Side-Chain Replacements in an Antibody Against COX Assembly Mitochondrial Protein

The target is COX assembly mitochondrial protein from the indigoferoid/millettioid clade, in a sequence that may be one domain of it: MRREDTCERVEKALRECHQRVPPGPSRNSACRHLNQALAMCLVSLACPEESEAVRTLCSTAGTALKRHQCQQAQLSLSRCLSSHQTIP
The starting binder is an antibody Fv, heavy then light variable domain, each chain numbered sequentially: VH: QVQLVQSGAEVKKPGSSVKVSCKASGGFLPSYAFSWVRQAPGQGLEWMGGIIPIFGMTNYAQKFQGRVTITADESSAYMELSSLRSEDTAVYYCATLSLRRPRRALEYWGQGTLVTVSS VL: DIQMTQSPSTLSASVGDRVTITCRASQNINNYLAWYQQKPGKAPNLLIYKASNLYTGVPSRFSGSGSGTEFTLTISSLQPDDLATYYCQQSYSGGTFGQGTKVEVK

Predicted complex (target, then binder):
């Protein structure tokens, strides 16, 4: 399954949630998990290598070396996301 | 596709603030990022900053750091510029791009909002 | 911030001419470069994204090339509708525009 297809399905689900729940605090709570799922999907689409590195290196078990590698992966992802913030 | 409609022209005094709105329709806004770009009369385009609402992230050009605030809600993006000077007289544009199909370019542009700063 | 330098600032050309506009970045921006066309009183229109990809609805006489620090926009045969100001913009980090190139009738 292509990653773009996965984000499309999550986006559709979130859109449908927004159609059911009017704007406001109720929508934020009711649609929260779908919003988080779309955000995670879009992160993977925008920064695929950086997000994969975080996923693999930042598991809960690790040595001091692995914790350092996780921190470096998180910094790399943050830099990549910041580049998309400045869009185009 | 996405359509962007901006708030109307404003005349402001030096030292005051302006907030320009940009209402988006036709797309699903959580999948979009917004930028603000201005153009002084007879001058080129100047990027001010942007927001990616679903990531909870903003970024500002260094020139505007401390004076600009960019926010968004479920239908609109906003740009507030404080401590206005005559040099801030310009047309202010909002523009978007899709995060799902990231062309890394501003695909959809608002009509522009003229802000005139004069005493 | 990444500086973008366009040349020339103004270009005079006749209908039918081949027009080339150059954009140079102060550091490597890979292929994250867009070109826009703007006519007086109007918002810019996207022409080219990621250095060489033609945006939907843009005539095929427009093309883009380059990577790294040097980029070009080419109009193979200038038309009256192409008389406008053209901007490059980097999308690697920040959104810095070039200063623009005004294309005028000779």
């Amino acid at each position: 399954m292509r990653r773009e297809d996965t984000c499309e399905r999550v986006e559709k689900a979130l859109r449908e949630c927004h159609q059911r729940v009017p704007p406001g605090p109720s929508r934020n709570s009711a649609c929260r998990h779908l919003n988080q799922a779309l955000a995670m999907c879009l992160v993977s689409l925008a920064c695929p290598e950086e997000s994969e590195a975080v996923r693999t290196l930042c598991s809960t078990a690790g040595t001091a070396l692995k914790r350092h590698q996780c921190q470096q992966a998180q910094l790399s992802l943050s830099r990549c996301l910041s580049s998309h913030q400045t869009i185009p | 596709q996405v359509q962007l409609v901006q708030s109307g022209a404003e005349v402001k005094k030096p030292g005051s603030s302006v907030k320009v709105s940009c209402k988006a329709s036709g797309g699903f806004l959580p999948s979009y990022a917004f930028s603000w770009v201005r153009q002084a009369p007879g001058q080129g385009l100047e990027w001010m900053g942007g927001i990616i609402p679903i990531f909870g992230m903003t970024n500002y050009a260094q020139k505007f750091q401390g004076r600009v605030t960019i926010t968004a809600d479920e239908s609109s993006a906003y740009m507030e510029l404080s401590s206005l000077r005559s040099e801030d007289t310009a047309v202010y544009y909002c523009a978007t791009l899709s995060l799902r199909r990231p062309r890394r370019a501003l695909e959809y542009w608002g009509q522009g909002t003229l802000v005139t700063v004069s005493s | 911030d990444i500086q973008m330098t366009q040349s020339p600032s103004t270009l005079s050309a006749s209908v039918g001419d081949r027009v080339t506009i150059t954009c140079r970045a102060s550091q490597n921006i890979n292929n994250y470069l867009a070109w826009y066309q703007q006519k007086p009183g109007k918002a810019p229109n996207l022409l080219i994204y990621k250095a060489s990809n033609l945006y939907t609805g843009v005539p095929s006489r427009f093309s883009g090339s380059g990577s790294g620090t040097e980029f070009t926009l080419t109009i193979s045969s200038l038309q009256p509708d192409d008389l406008a100001t053209y901007y490059c913009q980097q999308s690697y980090s920040g959104g810095t525009f070039g200063q623009g190139t005004k294309v005028e009738v000779k």
Structures and effects alike are computed, not measured: each effect comes from comparing how a structure prediction model rates the interfaces.

Predicted affinity for the variant with phenylalanine in place of heavy Ala33 goes down. Heavy Ala33 lies in CDR-H1 and makes no steady contact with the target in the starting design. The model does not place the new ring with any confidence, so its contacts cannot be read. A plausible inference is that a large aromatic group is too bulky for a spot that holds only a methyl. The starting design remains the running best.

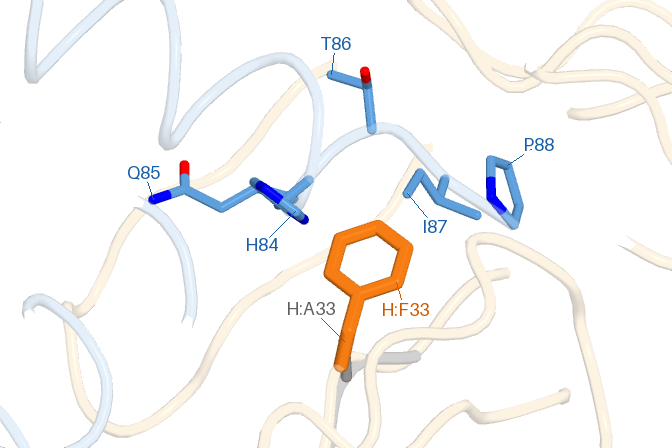
Close-up of phenylalanine in place of heavy Ala33, with the old side chain in gray, the new one in orange, and target residues His84, Gln85, Thr86, Ile87 and Pro88 in blue. These views use one predicted model apiece and draw its polar contacts as dashes; a bond that most other predictions lack is treated as absent in the text.

Against the running best, the variant with serine in place of heavy Leu97, valine in place of heavy Leu99, glycine in place of heavy Ala105 and leucine in place of light Ser93 ties on predicted affinity. The first three residues are in CDR-H3, the fourth in CDR-L3. Heavy Ser97 now packs against target Pro88, where Leu97 had no steady partner. Heavy Val99 keeps the contact that Leu99 makes with target Leu42, as one nonpolar side chain can for another. Heavy Gly105 and light Leu93 make only glancing contacts, with target Ile87 and Thr86. Elsewhere, the heavy Arg103 side chain gains a hydrogen bond to the backbone of target Ser83, while heavy Trp47 loses its packing on Thr86 and heavy Arg104 its hydrogen bond to Ser83. Gains and losses may roughly cancel, but the four replacements cannot be judged separately. The running best is unchanged.

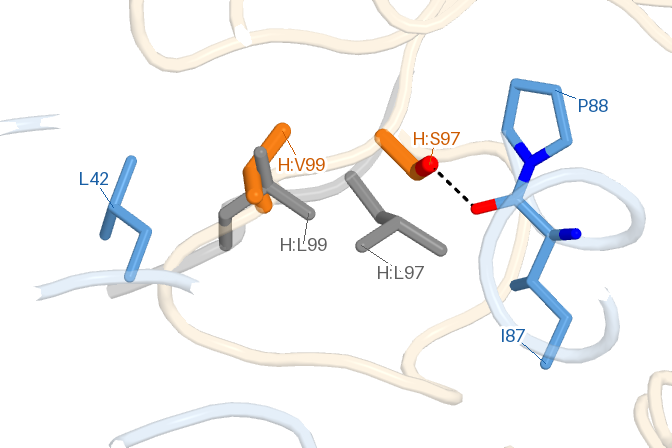
Close-up of valine in place of heavy Leu99 and serine in place of heavy Leu97, with target residues Leu42, Ile87 and Pro88.

Carrying asparagine in place of heavy Leu97, the binder is predicted to attach to the target more firmly. This replacement in CDR-H3 stands alone, so the effect belongs to it. The contacts do not explain it: neither leucine nor asparagine shows a steady contact with the target here. One may suspect that a polar side chain suits this position better than a greasy one, but that is only a guess. The mutant becomes the running best, and Asn97 is carried forward.

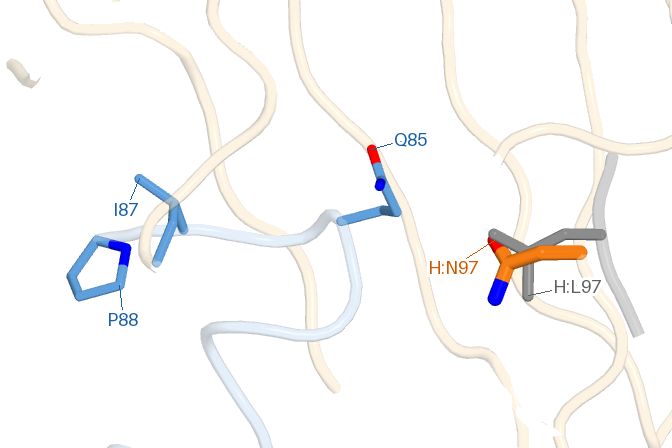
Close-up of asparagine in place of heavy Leu97, with target residues Gln85, Ile87 and Pro88.

Provided valine in place of heavy Phe28, leucine in place of heavy Ile52, tyrosine in place of heavy Phe55 and asparagine in place of light Ser93 are all present, the binder's hold on the target is predicted to loosen greatly. In the running best, heavy Phe28 in CDR-H1 packs on target Glu11, Leu14, Arg15 and His18, and heavy Phe55 in CDR-H2 packs on Leu42, Val43 and Leu81. Heavy Ile52 and light Ser93 touch the target only lightly. None of the four new side chains is placed reliably. Valine is smaller than phenylalanine and lacks its ring, and tyrosine brings a polar hydroxyl to a nonpolar patch; either could contribute, but the mutant does not separate them. None of the four is kept.

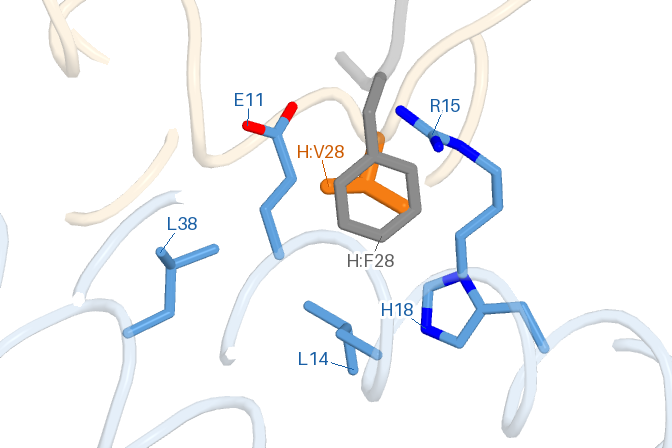
Close-up of valine in place of heavy Phe28, with target residues Glu11, Leu14, Arg15, His18 and Leu38.

For the variant with tyrosine in place of heavy Pro30, the predicted strength of binding shrinks. Heavy Pro30, in CDR-H1, lightly touches target His18, Leu38 and Leu42. Tyrosine packs properly on His18, and heavy Arg101 now packs on target Glu4 and forms a salt bridge with it. Against this, heavy Ile54 loses its packing on Leu42. The added contacts evidently do not make up the difference, perhaps because the larger side chain disturbs nonpolar packing nearby. Pro30 stays in the running best.

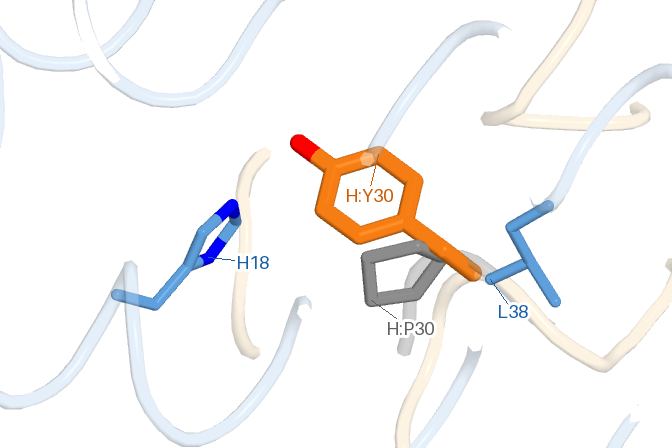
Close-up of tyrosine in place of heavy Pro30, with target residues His18 and Leu38.

Predicted affinity for the variant with lysine in place of heavy Leu99 goes down, and by a large margin. Heavy Leu99, in CDR-H3, packs on target Leu42, a nonpolar partner. The model finds no dependable position for the lysine. The likely reason is charge: lysine gains little beside a leucine, whereas valine at this position kept the contact in an earlier mutant. The replacement is dropped.

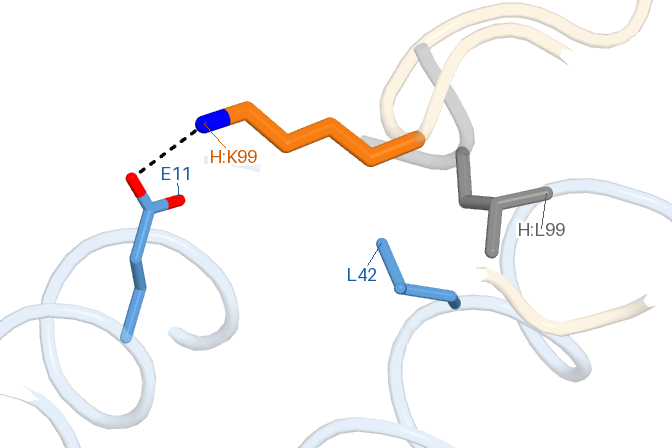
Close-up of lysine in place of heavy Leu99, with target residues Glu11 and Leu42.

Against the running best, the variant with leucine in place of heavy Arg100 wins on predicted affinity. Heavy Arg100, in CDR-H3, packs on target Glu8 and forms salt bridges with Glu8 and Glu11. Leucine gives up both salt bridges but packs on Cys7, Glu8, Glu11 and Leu42. Meanwhile heavy Arg101 gains a salt bridge with Glu8, so that acidic residue still has a positive partner. The inference is that nonpolar contact with Cys7 and Leu42 is worth more here than the charge pairs given up. Leu100 joins Asn97 in the running best.

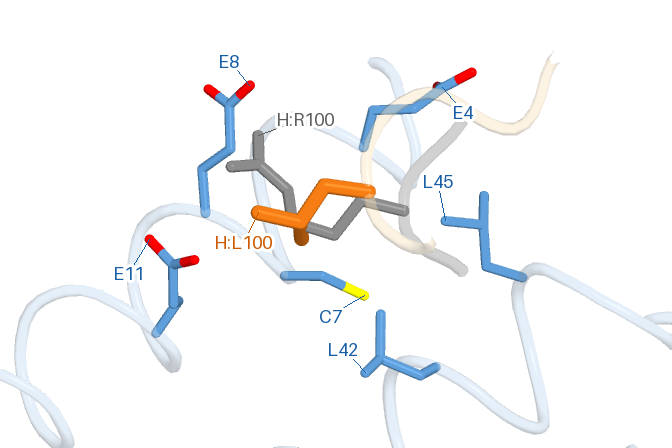
Close-up of leucine in place of heavy Arg100, with target residues Glu4, Cys7, Glu8, Glu11, Leu42 and Leu45.

Carrying tryptophan in place of heavy Leu100, the binder is predicted to attach to the target far less firmly. The leucine it replaces packs on target Cys7, Glu8, Glu11 and Leu42; the tryptophan has no trustworthy placement. Both side chains are largely nonpolar, so size is the likelier problem: the space that accepts leucine may not admit a double ring. Leu100 stays.

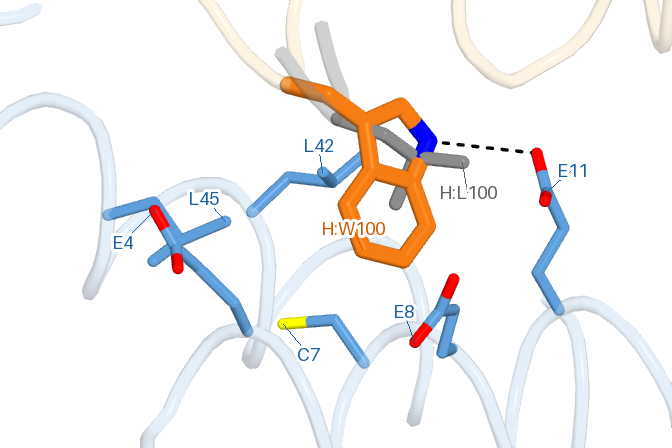
Close-up of tryptophan in place of heavy Leu100, with target residues Glu4, Cys7, Glu8, Glu11, Leu42 and Leu45.

Provided arginine in place of heavy Pro30, glycine in place of heavy Ala105, leucine in place of heavy Glu107 and asparagine in place of light Ser93 are present together, the binder's hold on the target is predicted to tighten. Heavy Arg30 packs on target Leu14 and hydrogen-bonds to Asn35, where proline made only slight contacts. Heavy Gly105 and Leu107 graze Pro88, and light Asn93 has no steady contact. The whole binder also shifts on the target. The heavy Ser35 side chain gains a hydrogen bond to the backbone of target Gln85, heavy Glu74 gains one to His18, and heavy Leu99 trades Pro88 for His84. Heavy Ala33 loses its packing on Pro88, and heavy Asn97 its hydrogen bond to the Pro88 backbone. Arg30 makes the clearest new contacts, being long and able to hydrogen-bond, but the gain belongs to the group. All four are carried forward.

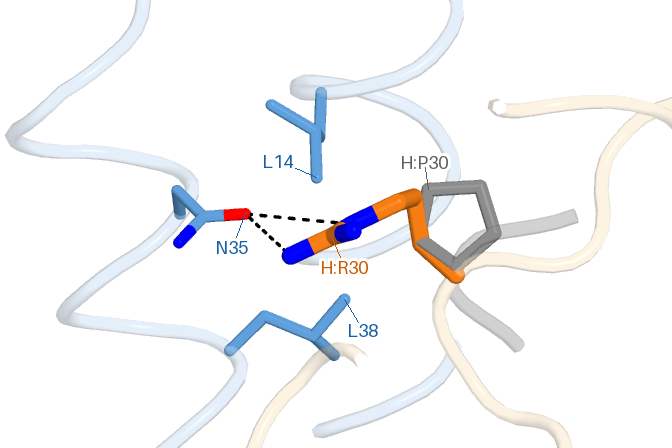
Close-up of arginine in place of heavy Pro30, with target residues Leu14, Asn35 and Leu38.

For the variant with tyrosine in place of heavy Phe28, phenylalanine in place of heavy Arg30, glycine in place of heavy Ser35 and asparagine in place of light Tyr32, the predicted strength of binding shrinks. Heavy Tyr28 packs on target His18, hydrogen-bonds to Arg27 and makes a backbone hydrogen bond to Arg15, but loses Phe28's packing on Glu11 and Leu14. Heavy Phe30 takes up packing on Glu11, Leu14, Arg15 and His18, giving up Arg30's bond to Asn35. Heavy Gly35 has no side chain to reach the Gln85 backbone, and light Asn32 loses the packing on Ser83. The pose moves again: heavy Ser31, Ala33 and Trp47 gain packing on Leu42, Pro88 and Ile87, while heavy Phe55 loses Leu81, heavy Met57 loses Ser82 and heavy Glu74 loses His18. Lost polar contacts may matter, though no single replacement can be blamed. The running best stands.

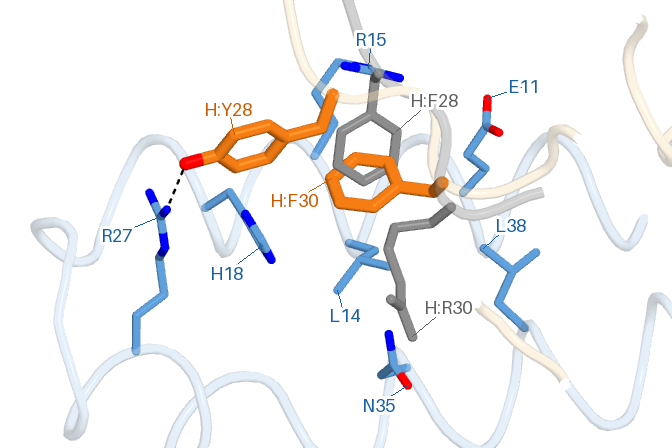
Close-up of phenylalanine in place of heavy Arg30 and tyrosine in place of heavy Phe28, with target residues Glu11, Leu14, Arg15, His18, Arg27, Asn35 and Leu38.

Predicted affinity for the variant with threonine in place of light Ser91 stays about the same. Light Ser91, in CDR-L3, skims target Ser83, Thr86 and Ile87. Threonine, with one more methyl, packs on Thr86 and Ile87. Heavy Arg30 also gains packing on His18, and heavy Ala33 and Ser35 on Pro88. These extra contacts bring no predicted gain, and the contacts do not say why. Ser91 is retained.

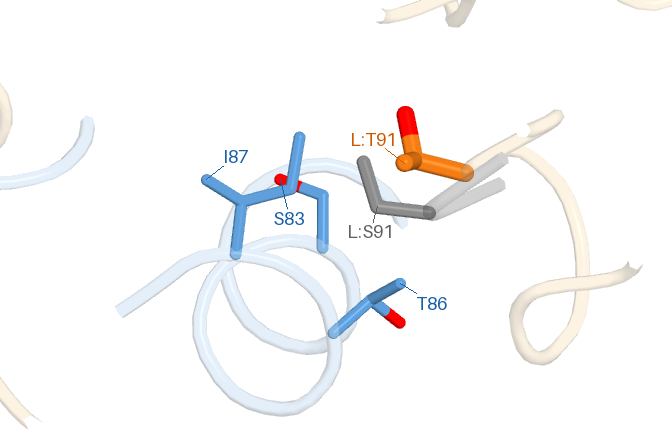
Close-up of threonine in place of light Ser91, with target residues Ser83, Thr86 and Ile87.

Against the running best, the variant with isoleucine in place of heavy Leu100 roughly ties on predicted affinity. Leucine packs on target Cys7, Glu8 and Leu42; isoleucine keeps all three and adds Glu4 and Leu45. Heavy Ser31 also gains packing on Leu42, and heavy Ala33 and Ser35 on Pro88. The two side chains are equally nonpolar and alike in size, which fits the similar result. Leu100 remains in the running best.

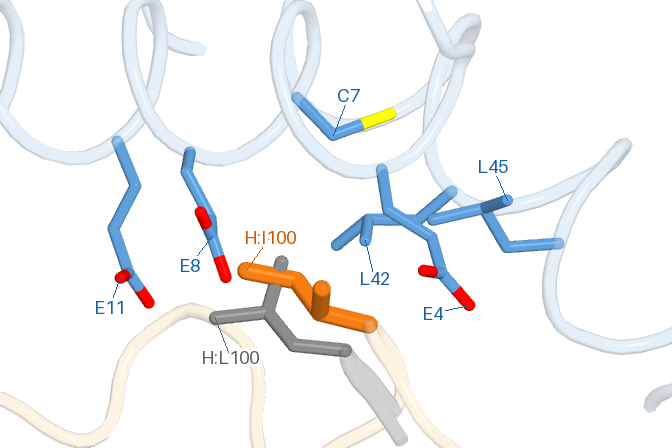
Close-up of isoleucine in place of heavy Leu100, with target residues Glu4, Cys7, Glu8, Glu11, Leu42 and Leu45.

Carrying methionine in place of heavy Pro102, the binder is predicted to attach to the target with about equal firmness. Heavy Pro102, in CDR-H3, packs on target Leu45 and Ala46; methionine keeps Ala46 and exchanges Leu45 for His84. Heavy Ala33 and Ser35 gain packing on Pro88, and heavy Phe55 on Ala39, while the salt bridges of heavy Arg101 with Glu8 and heavy Arg104 with Glu4 disappear. New nonpolar contact may offset the lost charge pairs. Pro102 is kept.

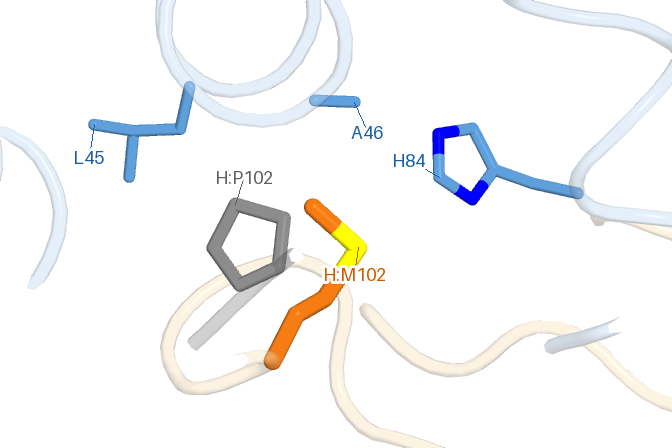
Close-up of methionine in place of heavy Pro102, with target residues Leu45, Ala46 and His84.

Provided asparagine in place of heavy Phe55, isoleucine in place of heavy Arg101, arginine in place of heavy Gly105 and phenylalanine in place of light Tyr92 are present, the binder's hold on the target is predicted to loosen severely. Heavy Phe55 packs on target Leu42, Val43 and Leu81; asparagine holds none of them. Heavy Ile101 cannot form Arg101's salt bridge with Glu8, and heavy Arg104 loses its own with Glu4. Heavy Arg105 merely grazes Ile87, while light Phe92 still packs on Arg79 as tyrosine did. New backbone hydrogen bonds from heavy Ile54 to Asn35 and heavy Met57 to Gln85, where Met57 also packs, do not rescue the mutant. Putting a polar side chain on a nonpolar patch is a likely contributor, but the shares cannot be separated. All four are discarded.

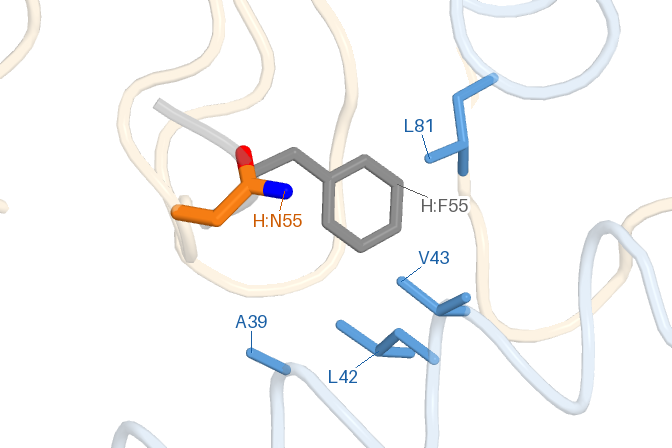
Close-up of asparagine in place of heavy Phe55, with target residues Ala39, Leu42, Val43 and Leu81.

For the variant with glutamine in place of light Gly94, the predicted strength of binding persists, nearly unchanged. Glycine and glutamine alike make only marginal contact with target Thr86, so the longer side chain finds little to hold. Heavy Ser31 gains packing on Glu11 and heavy Glu74 on Arg27, while heavy Glu74 loses its hydrogen bond to His18 and light Tyr32 its packing on Ser83. Gly94 stays.

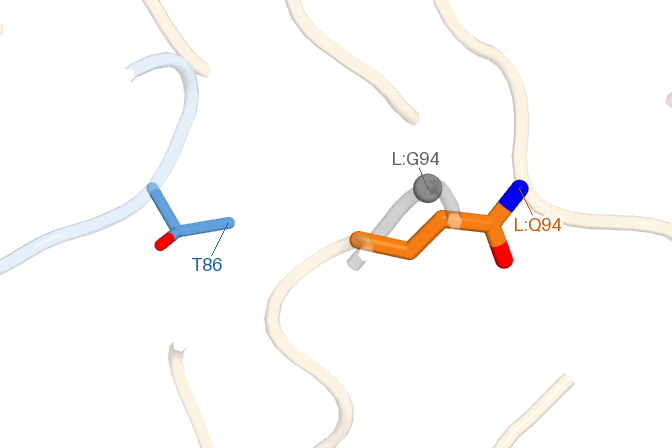
Close-up of glutamine in place of light Gly94, with target residue Thr86.

The overall best is the design with heavy Arg30, Asn97, Leu100, Gly105 and Leu107 and light Asn93, predicted to bind far better than the starting antibody: VH: QVQLVQSGAEVKKPGSSVKVSCKASGGFLRSYAFSWVRQAPGQGLEWMGGIIPIFGMTNYAQKFQGRVTITADESSAYMELSSLRSEDTAVYYCATNSLLRPRRGLLYWGQGTLVTVSS VL: DIQMTQSPSTLSASVGDRVTITCRASQNINNYLAWYQQKPGKAPNLLIYKASNLYTGVPSRFSGSGSGTEFTLTISSLQPDDLATYYCQQSYNGGTFGQGTKVEVK

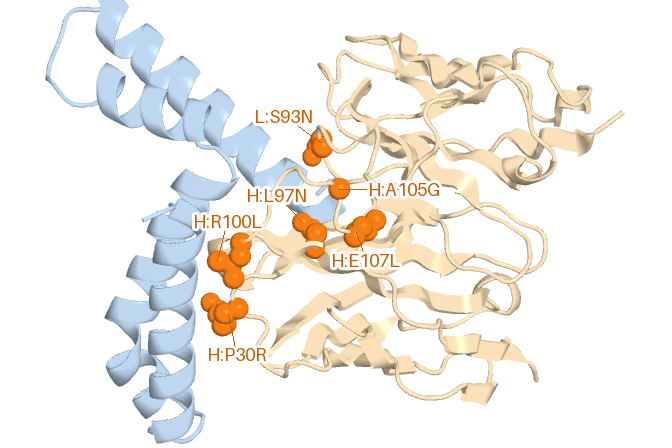
The whole final complex, with the target in pale blue, the binder in pale orange, and the side chains that differ from the start as orange spheres.

What does this target want from a binder? The predictions favor nonpolar side chains from the heavy chain against its helices. Position 100 carries the clearest lesson: leucine or isoleucine suits the surface around target Cys7, Glu8 and Leu42, arginine is less favorable, and tryptophan is much worse. Position 99 should also stay nonpolar against Leu42; lysine is strongly disfavored, while valine is tolerated in a group. Phenylalanine at 28 and 55 fills two nonpolar contact areas, and every mutant that changes either is predicted to be weaker, though always alongside other replacements.

Polar groups help in particular places. Asparagine at 97 is favored over leucine, and in the best design its side chain hydrogen-bonds to the backbone of His84. Arginine at 30 reaches Asn35 and belongs to a favorable group, whereas tyrosine there is unfavorable on its own. Heavy Arg101 and Arg104 pair with the acidic Glu8 and Glu4, but the methionine mutant at 102 loses both pairs at no clear predicted cost, so they look useful rather than proven essential. Position 102 accepts proline or methionine, and light positions 91 and 94 tolerate change without reward. Above all, the predictions advise against bulk at heavy 33 and 100 and against charge at heavy 99.